Side-chain changes in an antibody Fv modeled against V-type ATP synthase subunit F

The target, subunit F from Bacillota: MPKYKIAVIGDKDSILGFKTIGVDTYPVTSSEEALAVLKKLAASDCGVIFLTEELAGELEDVVNELNKRFLPAVVLIPNSKGTLGIGIDQIKKNVEKAIGADILFRKEG

The starting Fv: VH: QVQLVQSGAEVKKPGSSVKVSCKASGGTDEFVRFHWVRQAPGQGLEYLGYISLSSLSTNYNEKFKGRVTITADKSTSTAYMELSSLRSEDTAVYYCARRMLYDSPRSTEYWGQGTMVTVSS VL: DVVMTQSPLSLPVTLGQPASISCRSSQSLLRNKNSYALYWFQQRPGQSPRRLIYKASNRDSGVPDRFSGSGSGTDFTLKISRVEAEDVGVYYCMQSKKFPETFGQGTKLEIK

This is the structural model for those sequences.
Amino acid sequence: MPKYKIAVIGDKDSILGFKTIGVDTYPVTSSEEALAVLKKLAASDCGVIFLTEELAGELEDVVNELNKRFLPAVVLIPNSKGTLGIGIDQIKKNVEKAIGADILFRKEG
Amino acid sequence: QVQLVQSGAEVKKPGSSVKVSCKASGGTDEFVRFHWVRQAPGQGLEYLGYISLSSLSTNYNEKFKGRVTITADKSTSTAYMELSSLRSEDTAVYYCARRMLYDSPRSTEYWGQGTMVTVSS
Amino acid sequence: DVVMTQSPLSLPVTLGQPASISCRSSQSLLRNKNSYALYWFQQRPGQSPRRLIYKASNRDSGVPDRFSGSGSGTDFTLKISRVEAEDVGVYYCMQSKKFPETFGQGTKLEIK
């Protein structure tokens, strides 16, 4: 299963825990910075990109276009602040789910 | 700077087809859409449809569905619009426009010079 | 389809004076919070259209600041604070909230 990179883009606090499970982290402070990282990762062998919801503001159409391709899969995640935050255990589950779903979708389509 | 150059003017008979090309030079961003718009002599602007360069997905105005096909070549940043079963009312200048999927301080919308298509018997 | 209605359709203006063009849509163009899918274009005689305003109120790159857009919901306005000779042409509003994109009829701006 080795060939896919998994990345996360977001504010530092929201993405801190992703390093512990082998996800490449890209801390950014604006949607413009997030877009630059998205473009770079879309041109790579990245399989899954997690993106925090607050930074996905003006990027909805870009995310939708990326998700029409086989790779990468872009998955929005809550920011760590407030009731929508994600704990480490949920992060692990979401990554495991994305890897499984990505394989299934590639075979079907 | 991005520049859109369209193919040259065409004179066609009713019932035939026309294919107009639109080549973008100076731009490499794949997160763009090529939109096609036409303008009959002395008339306003009418939207035909688009293609997204990154996914090659298309959407067509239902008014032209079945007669219009939009394609693109990612490697040359070129979009194509083909209109079949031409009628005299299809006589118009056909424009392509390249628009970003996102807004930024640097984003702009670029238009080709237009391609006159004349349909006459 | 969303119907876009412009007024006036003909707009003679004295050089240096303000100009105002109204655009009304048959349904709300609101996308998110205060983001409207309303655009303004200028077409000078013999030229391709050029986008002036995106999302109701944002000037495109290289557009002079004498052009401004405003409005919300279904009612939008393009203003030119001081008309110059180079502003002659036809102005169109366009919506992209609901496919297909649709344009207003156009407003022809002329110098008196």

The site was largely helical. It combined a hydrophobic patch (target Leu35, Val62 and Leu66) with acidic residues (target Asp61 and Glu65) and basic ones (target Lys39, Lys68 and Arg69). Numbering is sequential along each chain and follows no antibody scheme. All structures and binding effects were computed, and none was checked by experiment. Each trial was compared with the reference, the best design up to that point.

In trial 1, heavy Phe31→Val + Leu101→Ile gave a far poorer predicted binder. Heavy Phe31, in CDR-H1, had rested against target Lys39, Val62 and Leu66, and heavy Leu101, in CDR-H3, against target Asp61, Val62 and Glu65. The variant could not be placed reliably. Both replacements were hydrophobic, so size or shape probably mattered at one position or both.

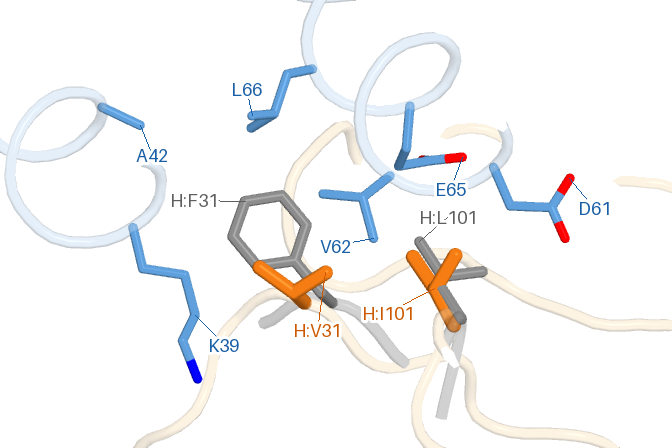
Heavy Phe31→Val + Leu101→Ile, with old side chains gray, new ones orange and target residues, including Lys39, Val62 and Glu65, blue. Dashes in these pictures mark polar contacts in a single prediction; the text goes by what most predictions agree on, which may be fewer bonds.

In trial 2, heavy Phe31→Asp + Ser57→Trp was predicted to impair binding severely. No dependable binding mode emerged. Aspartate would put a charge against the hydrophobic patch, while tryptophan would replace a small CDR-H2 residue hydrogen-bonded to target Lys68. Either could have been responsible.

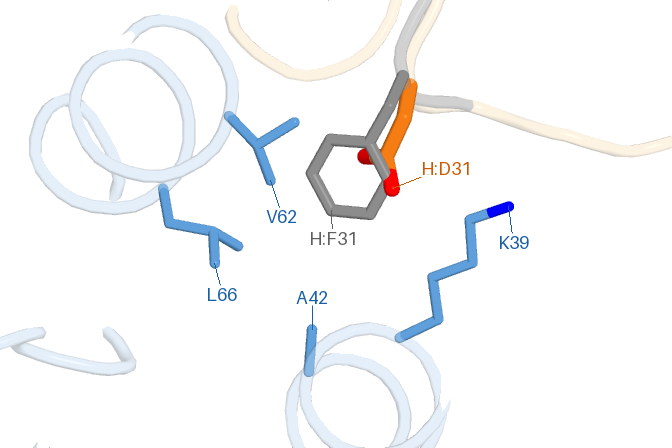
Heavy Phe31→Asp, overlaid on the reference pose, near target Lys39, Val62 and Leu66.

Trial 3, heavy Asp29→Gly + Ser54→Ala, produced a better predicted binder, which became the reference. Heavy position 29 in CDR-H1 gave up a salt bridge to target Lys39. Heavy position 54 in CDR-H2 traded a hydrogen bond to target Glu65 for packing against it and a backbone hydrogen bond to target Arg69. Heavy Ser57 now bonded to that glutamate, perhaps compensating, and heavy Phe31 reached target Leu35. Neither change was tested alone.

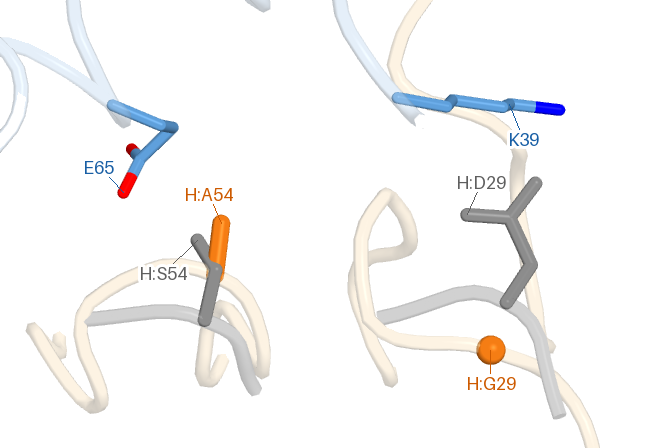
Heavy Asp29→Gly + Ser54→Ala with target Lys39 and Glu65.

Heavy Phe34→Tyr + Arg106→Thr, in trial 4, was predicted to be harmless but was not kept. Heavy position 34 made no steady contact with either ring. Heavy Arg106 in CDR-H3 had formed a salt bridge with target Glu32. This disappeared, while another formed between light Arg31 and target Asp61.

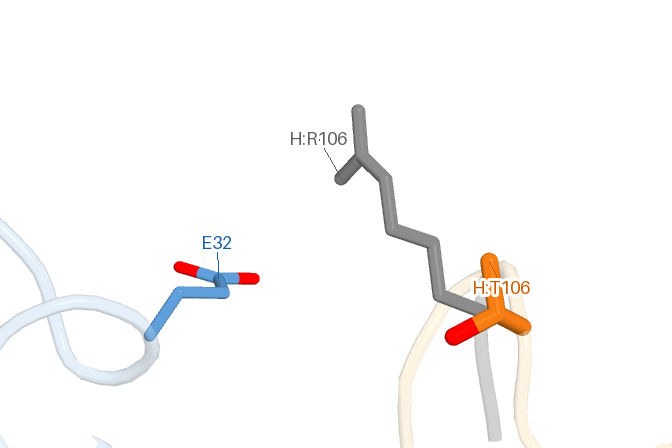
Heavy Arg106→Thr with target Glu32.

Trial 5 combined heavy Ser52→Asn + Leu101→Lys and was expected to hurt binding badly. Heavy Ser52 in CDR-H2 had hydrogen-bonded to target Glu65, and heavy Leu101 had covered target Val62. The variant's placement was uncertain. Asparagine may have crowded the glutamate, or burying lysine may have cost more than the neighboring acids could repay.

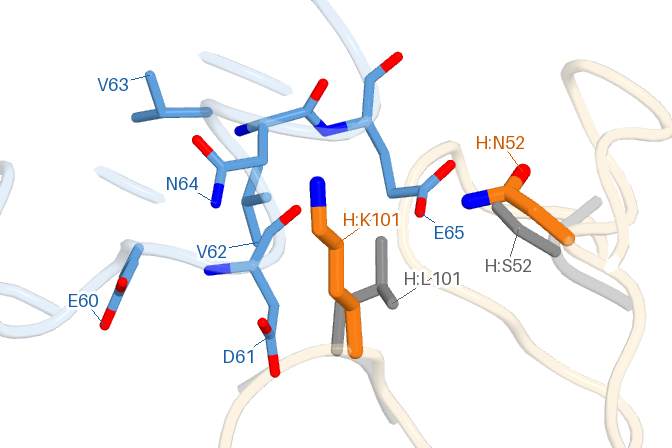
Heavy Ser52→Asn + Leu101→Lys, overlaid on the reference pose, near target Asp61, Val62 and Glu65.

In trial 6, heavy Ser55→Gln was predicted to be very harmful. This CDR-H2 serine had hydrogen-bonded to target Glu65 and leaned on target Lys68. Glutamine lay against target Arg69 instead, and heavy Ala54 lost both its contacts. Although still polar, the longer side chain apparently disturbed the loop's close fit.

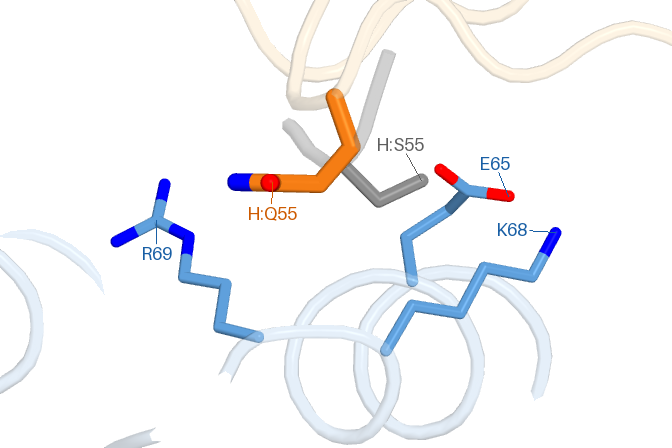
Heavy Ser55→Gln with target Glu65, Lys68 and Arg69.

Trial 7 made heavy Arg106→Thr alone, and predicted binding hardly moved, so the reference stood. The salt bridge to target Glu32 vanished again, as did the contact between heavy Phe31 and target Leu35. Neither seemed essential. Ion pairs often add little where water can solvate the separated charges.

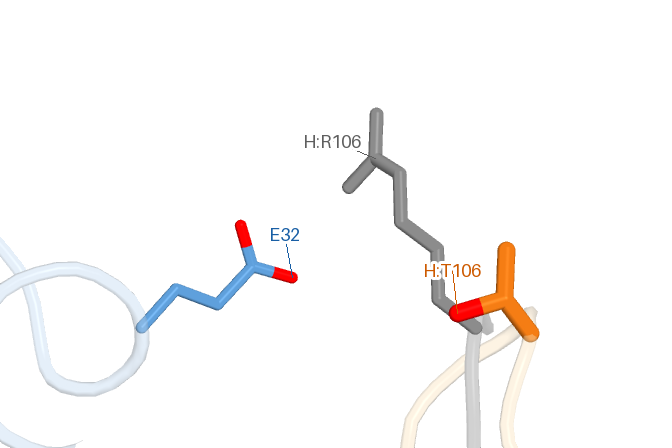
Heavy Arg106→Thr beside target Glu32.

Heavy Ala54→Leu, in trial 8, was predicted to improve binding and was carried forward. Alanine had packed only against target Glu65, whereas leucine spanned target Glu65, Leu66 and Arg69. Heavy Tyr102 also gained a hydrogen bond to target Lys39. The broader nonpolar contact probably outweighed the losses, which included heavy Phe31 leaving target Leu35 and Leu66 and heavy Arg106 leaving target Glu32.

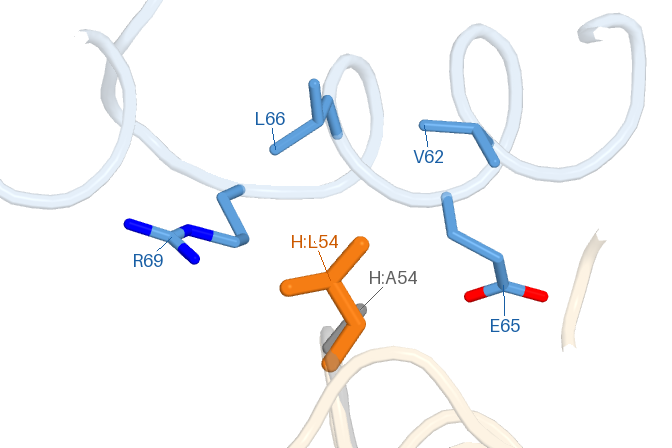
Heavy Ala54→Leu with target Val62, Glu65, Leu66 and Arg69.

In trial 9, heavy Tyr102→Phe + Glu109→Asp was expected neither to help nor to hurt, and was set aside. The CDR-H3 tyrosine had touched target Leu35, Lys39 and Val62. Without its hydroxyl, the ring lost the bond to that lysine and settled among target Ser31, Glu32, Leu35, Glu58 and Leu59. Heavy position 109 had no lasting contact either way.

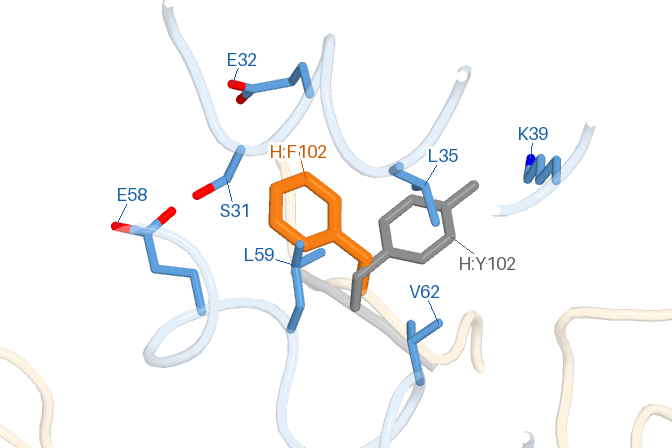
Heavy Tyr102→Phe with target residues including Leu35, Lys39, Leu59 and Val62.

Trial 10, heavy Leu56→Gly + Tyr102→Phe, was predicted to be neutral and left the reference in place. The ring shifted much as before, staying on target Leu35, and heavy position 56 in CDR-H2 had no steady partner. New packing seemed able to replace the tyrosine's hydrogen bond.

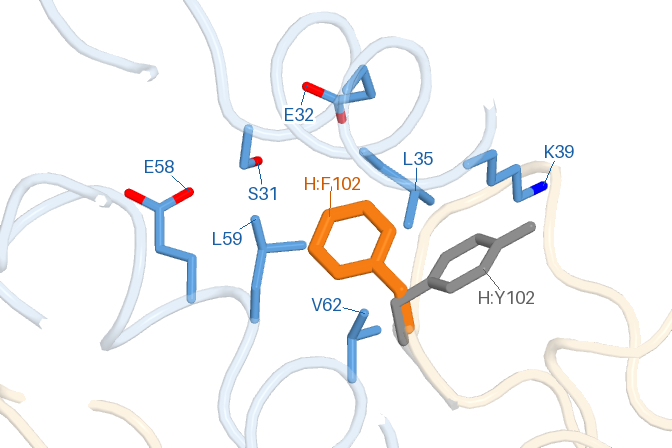
Heavy Tyr102→Phe with target residues including Ser31, Glu32, Leu35 and Leu59.

With heavy Arg33→Tyr + light Lys33→Asp, trial 11 gave a comparable predicted binder, which was not adopted. The CDR-H1 arginine had formed salt bridges with target Asp61 and Glu65, but sat near the positive charge of target Lys68. Tyrosine touched and hydrogen-bonded to target Asp61, while light Asp33 in CDR-L1 newly met target Gly57.

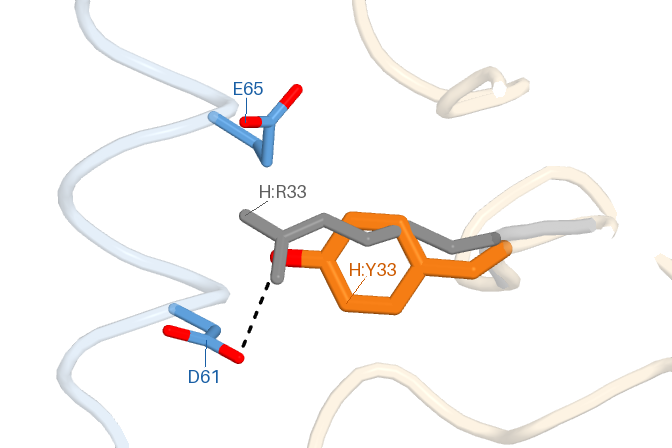
Heavy Arg33→Tyr with target Asp61 and Glu65.

Light Ala37→Gln, in trial 12, was predicted to be harmless, and the reference stayed. Neither side chain at this CDR-L1 position engaged the target consistently.

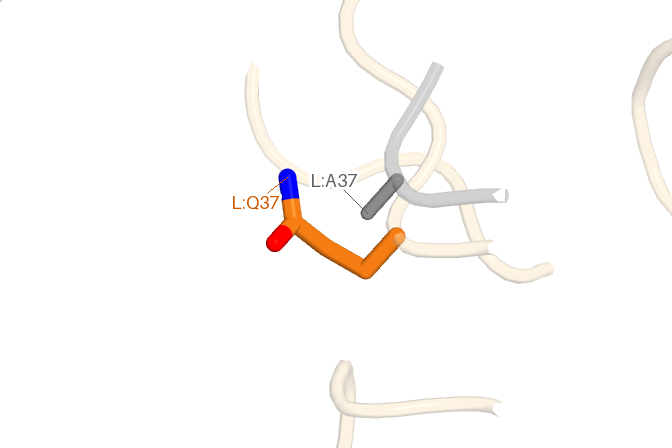
Light Ala37→Gln, with no target residue near enough to draw.

In trial 13, light Lys55→Arg left predicted binding about level and was not retained. This CDR-L2 lysine had paired with target Glu58 in the starting design, but no longer did in the reference. Arginine did not restore the pair.

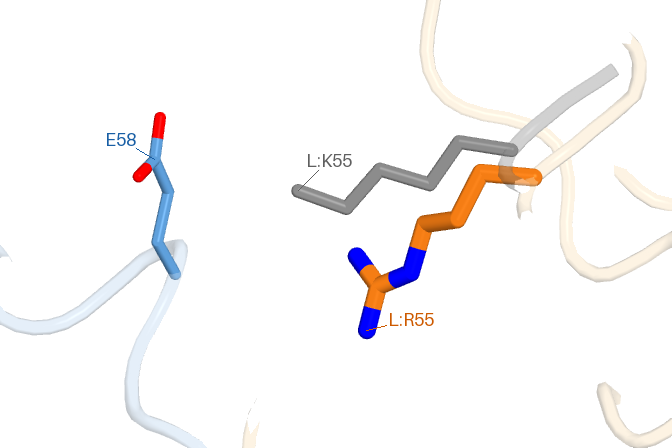
Light Lys55→Arg with target Glu58.

Trial 14, heavy Tyr50→His, was expected to make little difference and was set aside. The CDR-H2 tyrosine had only grazed target Glu65 and Lys68, so little was probably lost when the smaller ring made no steady contact.

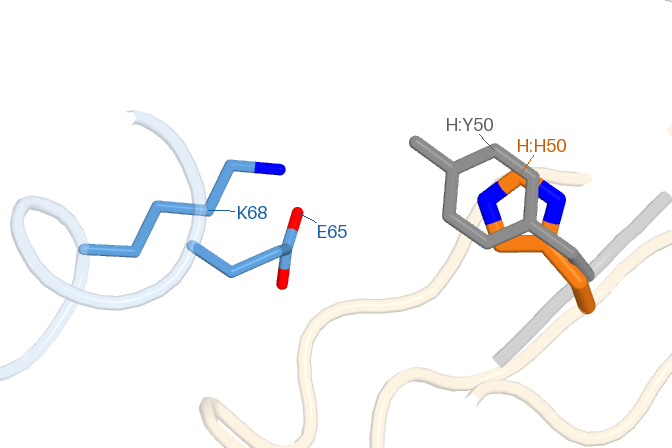
Heavy Tyr50→His with target Glu65 and Lys68.

Heavy Arg33→Tyr alone, in trial 15, was predicted to be harmless, without displacing the reference. Tyrosine hydrogen-bonded to target Asp61 and lay against both it and target Glu65. These contacts, with less repulsion from target Lys68, may have balanced the lost salt bridges.

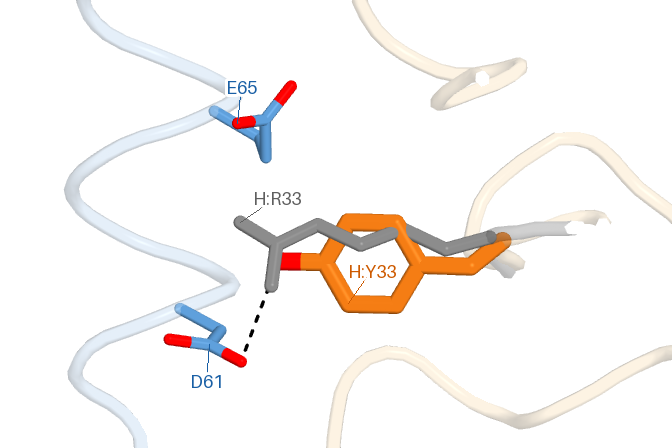
Heavy Arg33→Tyr beside target Asp61 and Glu65.

In trial 16, heavy Met100→Pro + light Ala37→Gln was predicted to improve binding, and both changes were kept. Neither position held a steady target contact before or after, so direct contacts did not explain the gain. Elsewhere, heavy Phe31 regained target Leu66, heavy Tyr102 moved from target Lys39 and Val62 toward Ser31, and heavy Lys74 came near the like charge of target Arg69. Since the light change alone had been neutral, proline was the likelier cause, perhaps by stiffening CDR-H3, though a joint effect remained possible.

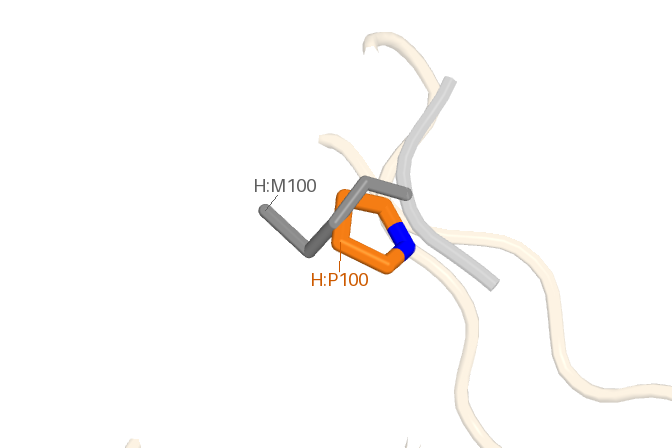
Heavy Met100→Pro, with no target residue near enough to draw.

This variant was the best overall, and a far better predicted binder than the start. It carried heavy Asp29→Gly + Ser54→Leu + Met100→Pro together with light Ala37→Gln.

Its sequence: VH: QVQLVQSGAEVKKPGSSVKVSCKASGGTGEFVRFHWVRQAPGQGLEYLGYISLLSLSTNYNEKFKGRVTITADKSTSTAYMELSSLRSEDTAVYYCARRPLYDSPRSTEYWGQGTMVTVSS VL: DVVMTQSPLSLPVTLGQPASISCRSSQSLLRNKNSYQLYWFQQRPGQSPRRLIYKASNRDSGVPDRFSGSGSGTDFTLKISRVEAEDVGVYYCMQSKKFPETFGQGTKLEIK

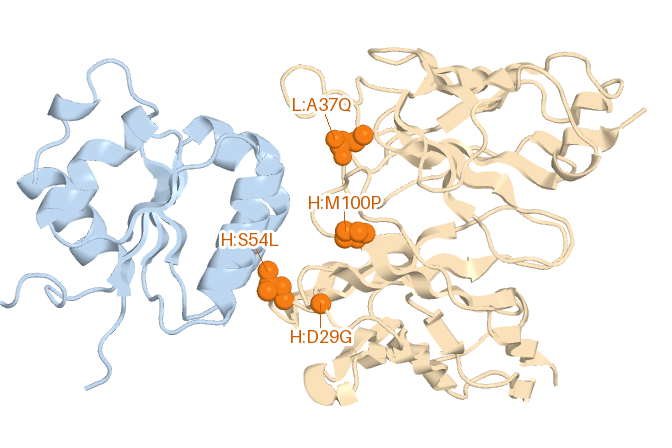
The whole final complex, with the target pale blue, the binder pale orange and side chains differing from the start as orange spheres.

The predictions favored hydrophobic cover for target Leu35, Val62 and Leu66: phenylalanine at heavy 31, leucine at heavy 54 and 101, and tyrosine or phenylalanine at heavy 102, with proline at heavy 100 as possible support. Around target Glu65 and Lys68, they favored small hydrogen-bonding serines at heavy 52, 55 and 57. Either arginine or tyrosine at heavy 33 suited target Asp61, and the salt bridges from heavy 29 and 106 appeared dispensable. The clearest thing to avoid was glutamine at heavy 55. Smaller or charged residues at heavy 31, isoleucine or lysine at heavy 101, and larger residues at heavy 52 or 57 were also disfavored, though only as parts of paired changes.